Client: My target is an acyl carrier protein from Limisphaerales: MAHMVDTEKIKALLWSAVDELNLQLRRDQRLAKSPEERLTGEGGRLDSLGLINLLVLTEQRIEAEFGCSVMLADDRAMAADTNPFATLGTLTEHIRKTLEQKLS

My starting nanobody is: QVKLQESGGGLVQPGGSLRLSCASSVPLSSLQAVGWYRQAPGKQRELVAGILLGGLLEYADSVKGRFTISRDDAKNTVFLQMNSLTTEDTAVYYCNAVRVRGGLAYEYWGQGTQVTVSS

Predicted starting complex, target first:
């Protein structure tokens, strides 16, 4: 039976990681919990350390929830034409795709 | 432990060019991010240019079109080509890297190299 990964579950885990990251950010630098919130690129809100911290926090939550390890911070997705880390929305979809491949 | 060593700073006239180098004690492929920051007197350290997660390029708006970051993996070296320099570019430039180890992100800094743009 194919395992379908619930997008809403992924979003909940990512929002939880965002909440934790925001405790470490100044109030004017905190991320909004919105699919359109930019992380990197034009208008992106995170520096390198901030992005990588978000990815690590998210990896931890994914492992706890699904019992499998993903390496978002060392993912070669950046070799593709699109930047999966541009917004919280594109990151959510990237995580979903990664997990479906891992659990299939 | 990652060690970063900058070189190439100096004094240059407005409109001139400089190329900064940052030698890494470890393979660049083992780093999640590498890049350049700068700090002018009385200002906070700011990103200049970075290479993230295997190839995403980031530039500060103030340097786009004038500065180019690149890397030579065989030499474990990151470069910053700086063209069309202005006095606003005067700062100490720092090489920076981020490495994930044991589920934690660690940040490393070089000692900095002074760039002075003055007529």

How does it sit on the target?

Consultant: The structures and all changes in binding are computed, not measured. Numbering runs sequentially along each chain, without an antibody scheme.

In the binder's CDR3, Val98 rests on the target's helical Ser48, Leu49 and Ile52, Val100 on Val56, and Glu107 on Leu49. Gln32 of CDR1 also meets target Ile52. In CDR2, Leu52 touches target Ser48, while Leu53 nestles among Ile52, Leu55, Ala73, Met78 and Phe85. Binder Leu56 lies against target Met78 and Asn83, and Glu58 hydrogen bonds to the target's Gly41 backbone.

Client: If we introduce Q32N and E107Q, should we expect improvement?

Consultant: No, expect a steep decline. The substitutions shorten the amide beside target Ile52 and remove the charge beside Leu49. The design has no reliably predicted placement, so contacts cannot explain the loss.

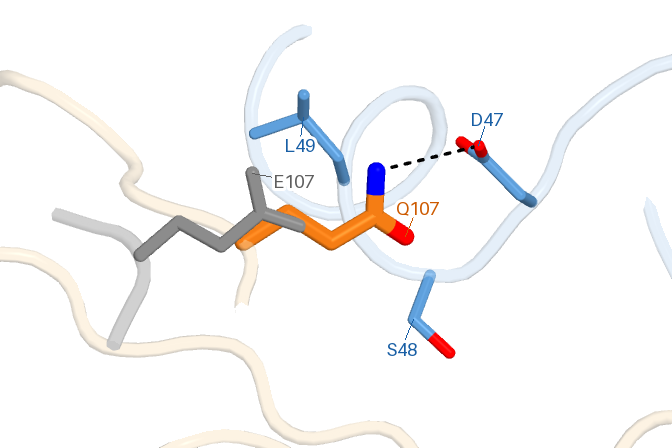
E107Q is shown near target Asp47, Ser48 and Leu49, with the old side chain gray, the new one orange and target residues blue. Here and below, any dashes link polar atoms that lie close in one sampled model; the text follows the consensus of the predictions, so the two can differ.

Client: Do L53M, E58N and V100F improve recognition?

Consultant: No, predicted recognition worsens greatly, and no convincing complex emerges. A flexible methionine replaces the leucine in the target's hydrophobic patch, the hydrogen bond partner of target Gly41 shortens, and a large ring replaces the valine against Val56. Any of these could spoil the fit.

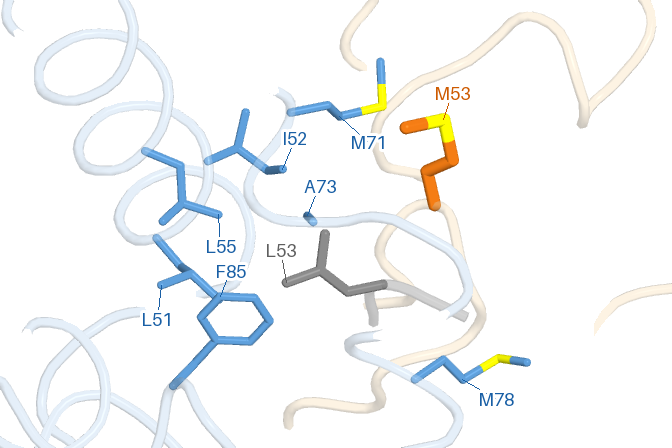
L53M is shown among target residues including Ile52, Leu55, Met78 and Phe85.

Client: Do L52H, L53W and L56V hurt or help?

Consultant: They are predicted to hurt badly. The three CDR2 leucines cover a surface running from target Ser48 to Met78 and Phe85, and their replacements leave the binder's position uncertain. Tryptophan may be too bulky, although the more polar histidine or shorter valine could also matter.

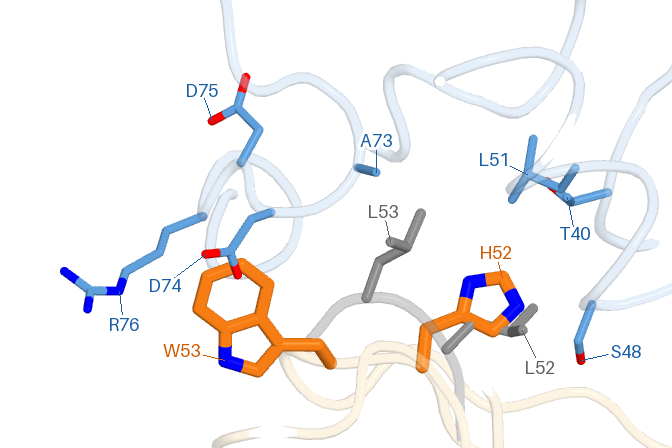
L53W and L52H are laid onto the earlier design's pose near target Ser48, Leu51, Ala73 and Asp74.

Client: Is the design with L56T and E107D worth synthesizing for tighter binding?

Consultant: No, it is predicted to bind worse. Binder Thr56 keeps target Met78 but loses Asn83, while Asp107 still reaches Leu49. Binder Leu53 also loses target Leu55 and Met78, suggesting that the smaller, polar threonine loosens CDR2 packing.

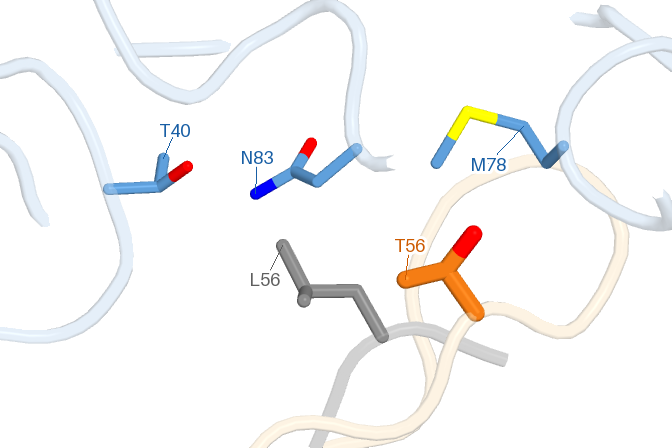
L56T is shown with target Thr40, Met78 and Asn83.

Client: Suppose R101G and L104R are present. Is this a poorer binder?

Consultant: No, a better one by prediction, and it becomes the working design. Neither CDR3 position touches the target consistently, before or after. Elsewhere, binder Gln32 gains a hydrogen bond to target Asp74 and Ala105 settles against Ile52, though Leu53 loses Met78. The benefit may be indirect, perhaps through glycine letting the loop bend differently.

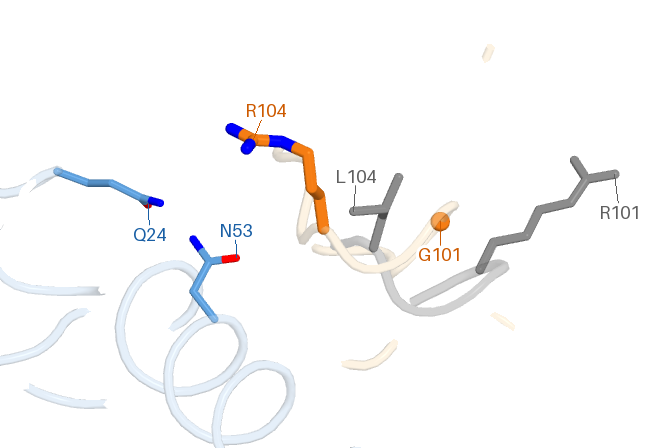
L104R and R101G are shown with target Gln24 and Asn53.

Client: Are L53Y, E58T and V98L expected to enhance or reduce affinity?

Consultant: They are expected to reduce it sharply, with no dependable binding arrangement. Tyrosine adds bulk and a hydroxyl where leucine meets target Ile52, Ala73 and Phe85. Threonine may fall short of the target's Gly41 backbone, and binder Leu98 may crowd the helix that valine rests on.

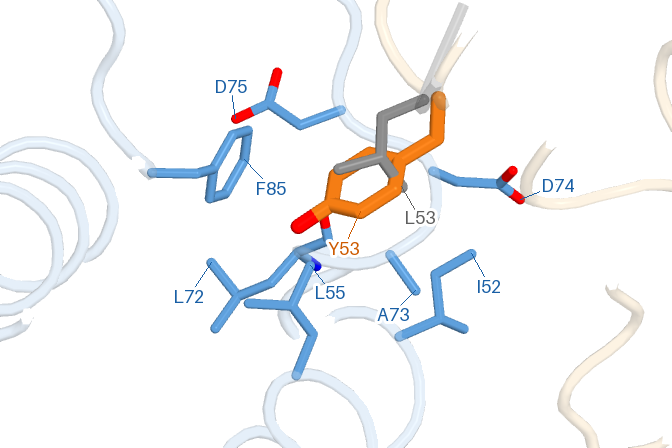
L53Y is laid onto the earlier design's pose near target Ile52, Leu55, Ala73 and Phe85.

Client: Should we expect improvement from L31I and G103R?

Consultant: Yes, improvement is expected, and both join the working design. In CDR3, Gly103 only grazes target Val56 and Gln60, whereas Arg103 lies against Gln60 and hydrogen bonds to it through its own backbone. That added grip plausibly helps. CDR1 position 31 has no lasting contact either way, though an indirect contribution remains possible.

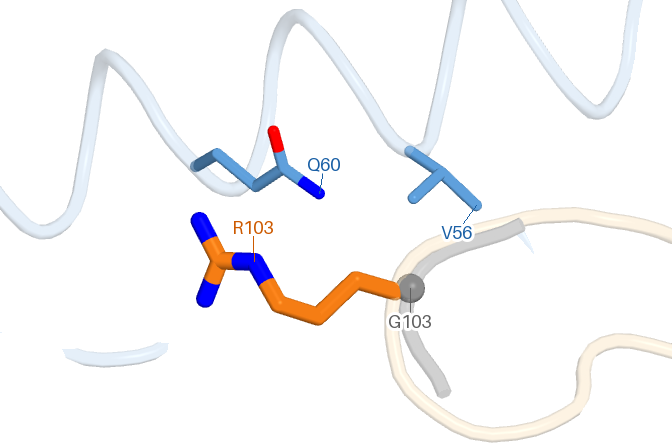
G103R is shown with target Val56 and Gln60.

Client: Do G54F, G55R and G102Y confer better recognition?

Consultant: Yes, predicted recognition improves, and all three carry forward. None of the glycines holds a steady contact. Now Phe54 in CDR2 lies against target Asp74 and Arg76, while Arg55 meets Met78 and Ala80 and hydrogen bonds to the Ala80 backbone. The larger side chains seem to extend the interface along this target loop. Binder Leu52 also picks up target Ser48, and Leu56 picks up Phe85. Tyr102 in CDR3 finds no regular partner.

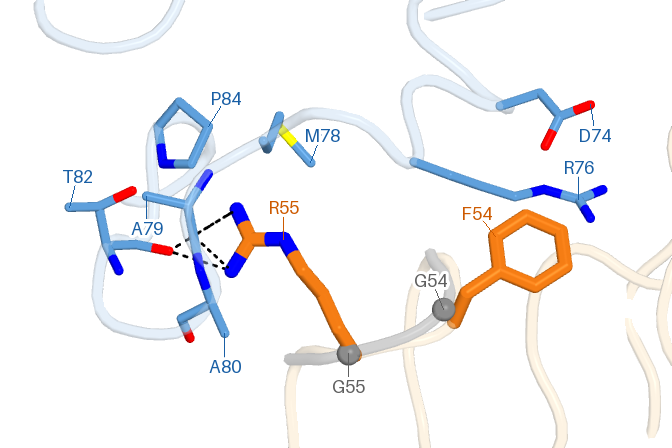
G55R and G54F are shown with target residues including Asp74, Arg76, Met78 and Ala80.

Client: Tell me whether L52M, L53T and F54S hurt or help.

Consultant: They hurt predicted binding. Binder Met52 keeps target Ser48 but drops Leu51 and Ile52, and Thr53 keeps Phe85 but drops Ala73. Binder Ser54 gains a hydrogen bond to target Arg76 while losing Asp74, and binder Arg71 comes near that same positively charged arginine. The new bond apparently cannot offset the lost packing and possible repulsion.

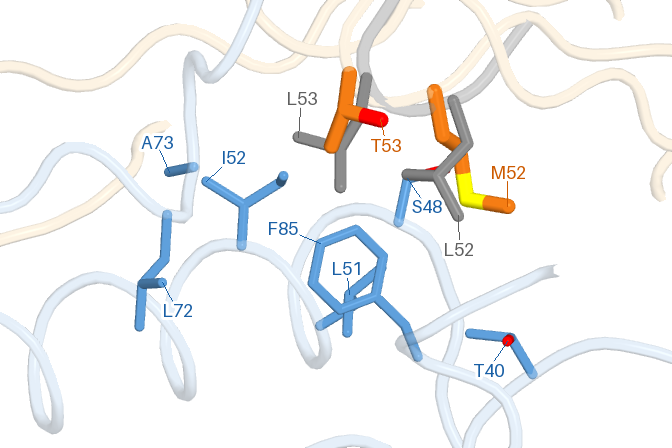
L53T and L52M are shown near target Ser48, Leu51, Ile52, Ala73 and Phe85.

Client: For tighter binding, are R55I and A105Y worth making?

Consultant: No, expect much weaker binding. Binder Ile55 gives up arginine's hold on target Met78 and Ala80. In CDR3, Tyr105 spreads over target Leu49, Ile52 and Asn53, but loses the bond from alanine's backbone to Asn53. Other contacts shift both ways: binder Phe54 leaves target Asp74, for example, while Gln32 bonds to it. Losing both backbone hydrogen bonds may outweigh the gains.

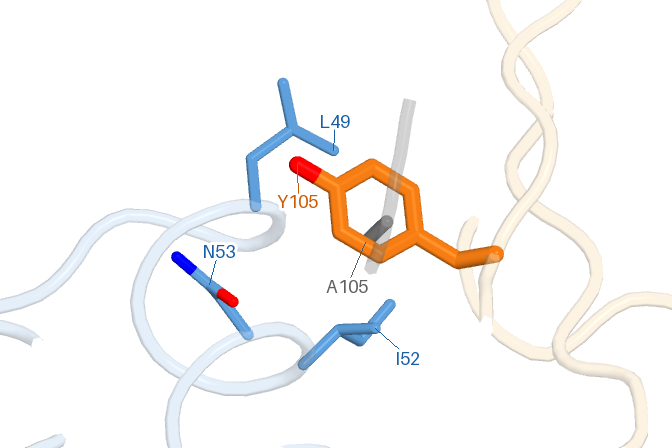
A105Y is shown with target Leu49, Ile52 and Asn53.

Client: With L56I and V98I, does it become a poorer binder?

Consultant: Yes, a far poorer one in the prediction. Yet binder Ile56 still meets target Asn83 and Phe85, and Ile98 still meets Ser48, Leu49 and Ile52. The contacts do not explain the drop, and even such conservative changes in branching and size cannot be assumed harmless.

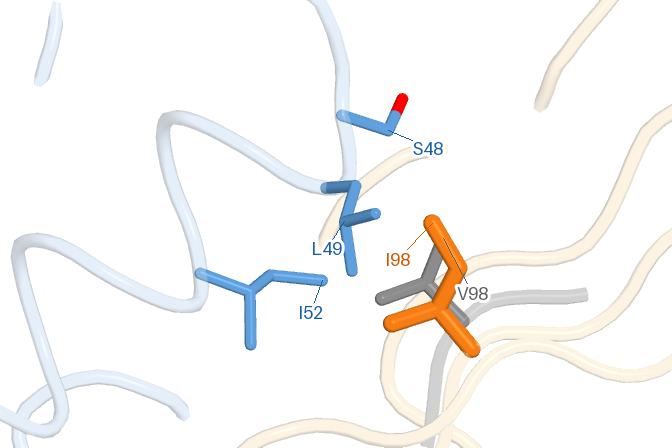
V98I is shown with target Ser48, Leu49 and Ile52.

Client: Should L53I and L56W enhance affinity or reduce it?

Consultant: They are expected to do neither, so the working design stays. Binder Ile53 keeps target Ala73 and Phe85 and adds Ile52. Trp56 extends beyond target Asn83 and Phe85 across much of their loop. Meanwhile, binder Leu52 trades target Ile52 for Thr40, Glu58 bonds to Gly41, and Arg55 loses Met78. A broader footprint need not bring a net gain.

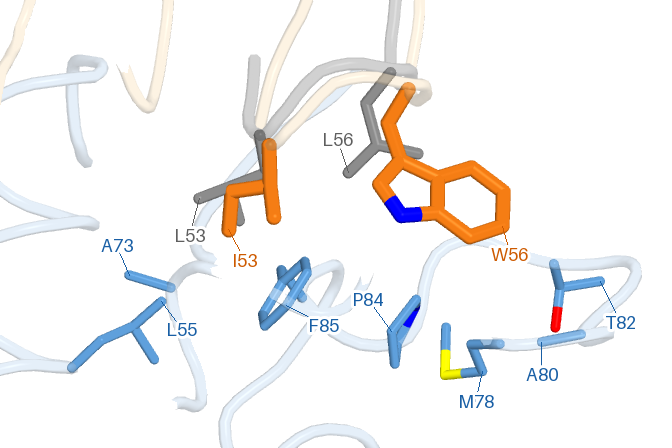
L53I and L56W are shown near target Ala73, Met78, Ala80, Pro84 and Phe85.

Client: Does recognition improve with L52F and L56F?

Consultant: No, modelled recognition worsens. Binder Phe52 keeps target Leu51 and gains Thr40, but leaves Ser48 and Ile52. Phe56 adds target Met78 and Pro84 to leucine's contacts. I suspect the ring at binder position 52 fits the helix poorly, though the substitutions are not separated.

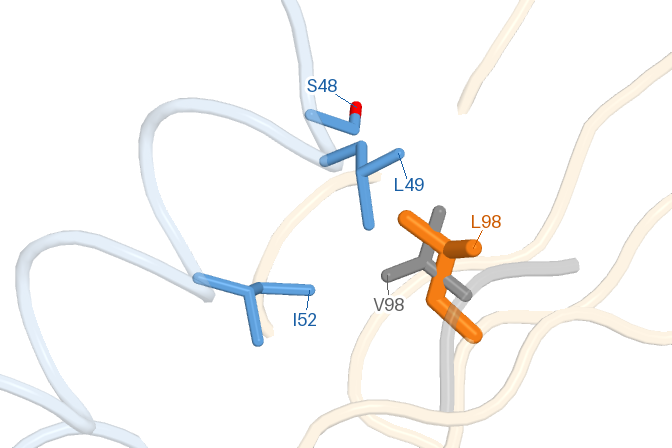
V98L is shown with target Ser48, Leu49 and Ile52.

Client: And taken in their proper order, V98L and R104M come just before that phenylalanine pair. Are they worth synthesizing?

Consultant: No, predicted binding is much worse. Binder Leu98 retains valine's three helical partners, and Met104 brushes target Val56 where arginine brushes both Asn53 and Val56. However, binder Ala105 loses target Ile52 and its bond to Asn53, and Glu107 loses Leu49. The longer leucine may displace neighboring CDR3 residues, though losing arginine could contribute. Neither pair carries forward.

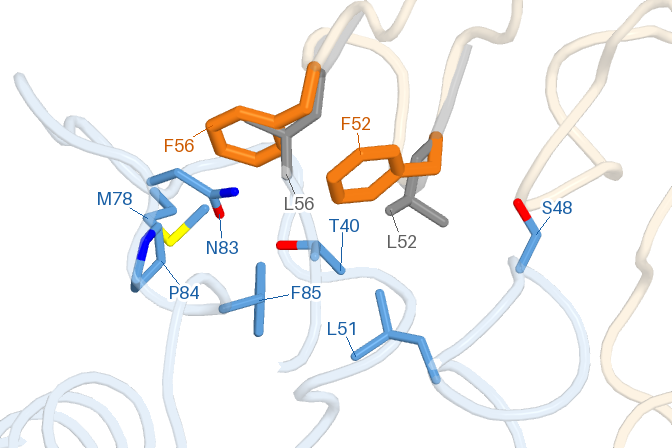
L56F and L52F are shown near target Thr40, Ser48, Leu51, Met78 and Phe85.

Client: Do A33R and L53D help or hurt?

Consultant: They are predicted to hurt severely, leaving no trustworthy placement. Ala33 in CDR1 just skims target Ser48 and Ile52, where arginine may lack room. Aspartate puts a charge where leucine meets target Ala73 and Phe85, and burying a charge against nonpolar groups is usually costly.

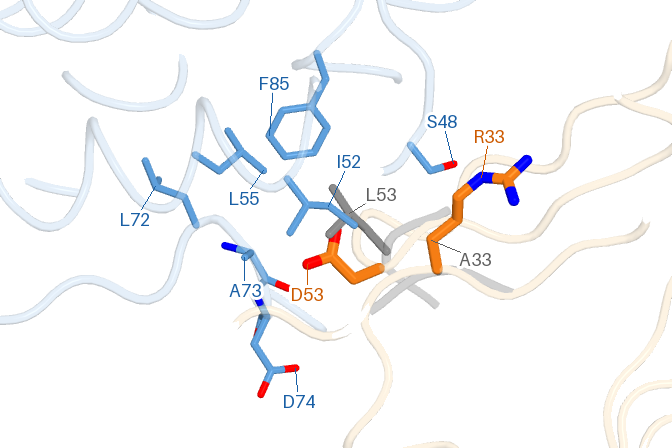
L53D and A33R are laid onto the earlier design's pose near target Ser48, Ile52, Ala73 and Phe85.

Client: Is a design with R104Y and Y106L worth making?

Consultant: No, it is expected to bind worse. Before and after, CDR3 position 104 only brushes target Asn53 and Val56, and position 106 only brushes Leu49. These contacts leave the decline unexplained.

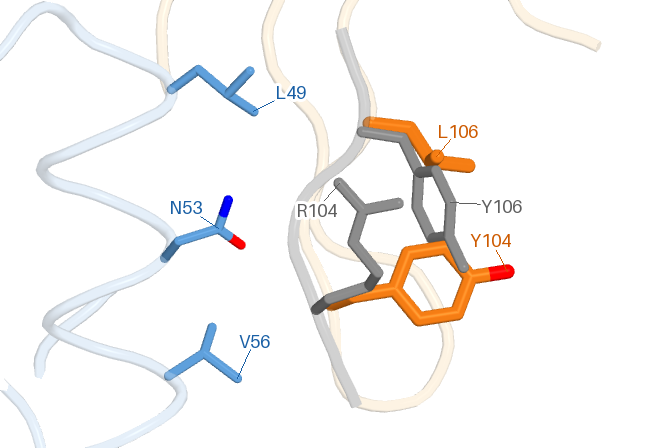
R104Y and Y106L are shown with target Leu49, Asn53 and Val56.

Client: Suppose R104Y comes with L53N. Is that a poorer binder?

Consultant: Yes, it is predicted to be far poorer. Binder Asn53 keeps target Ala73 but exchanges Phe85 for Met78, Leu52 loses Ser48, and Tyr104 merely grazes Asn53. The previous design shares R104Y and suffers less, which suggests that a polar amide suits this hydrophobic patch badly.

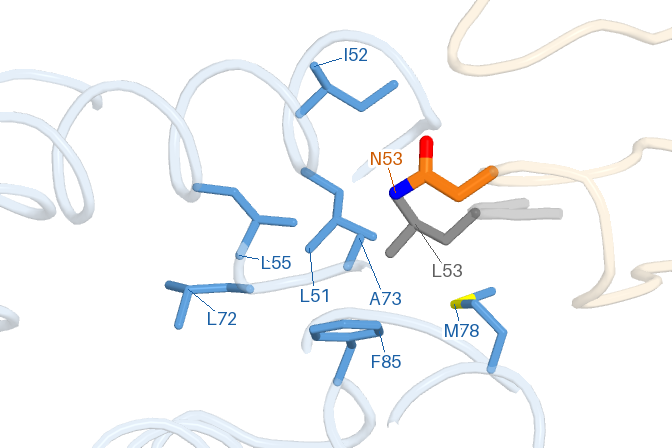
L53N is shown among target residues including Ile52, Ala73, Met78 and Phe85.

Client: Which design comes out best overall?

Consultant: The working design carrying L31I, G54F, G55R, R101G, G102Y, G103R and L104R. It is predicted to bind far better than the start, with a confidently modelled interface.

Its sequence is: QVKLQESGGGLVQPGGSLRLSCASSVPLSSIQAVGWYRQAPGKQRELVAGILLFRLLEYADSVKGRFTISRDDAKNTVFLQMNSLTTEDTAVYYCNAVRVGYRRAYEYWGQGTQVTVSS

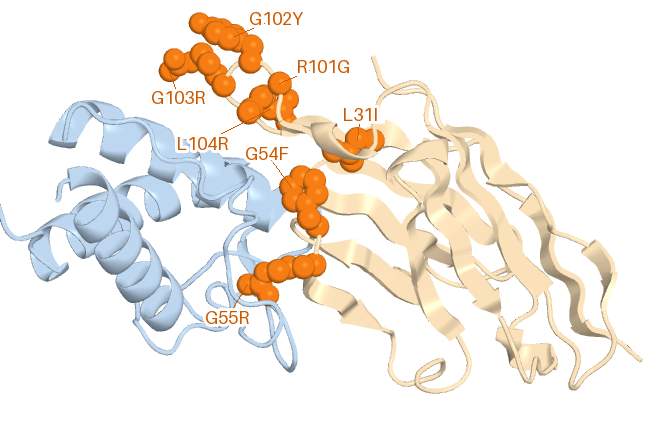
The final complex shows the target in pale blue and the binder in pale orange, with side chains that differ from the start as orange spheres.

Client: What does this target want from a binder?

Consultant: The predictions favor aliphatic packing at the center: binder Leu52 and Val98 against the helix bearing target Ser48 and Ile52, Leu53 against target Ala73 and Phe85, and Leu56 against Asn83 and Phe85. Isoleucine at 53 paired with tryptophan at 56 is tolerated without gain.

Around that center, they favor the binder's aromatic Phe54 and long Arg55 along the target loop from Asp74 to Ala80. In CDR3, they favor keeping Arg104, with Arg103 and the small Ala105 offering backbone hydrogen bonds to target Gln60 and Asn53.

Because the substitutions come in groups, individual preferences are inferences. Still, the predictions argue against polar, charged or aromatic residues at binder position 53, rings at 52, branching close to the backbone at 56, and anything larger than valine at 98. They also discourage adding contacts at the expense of established packing and backbone hydrogen bonds.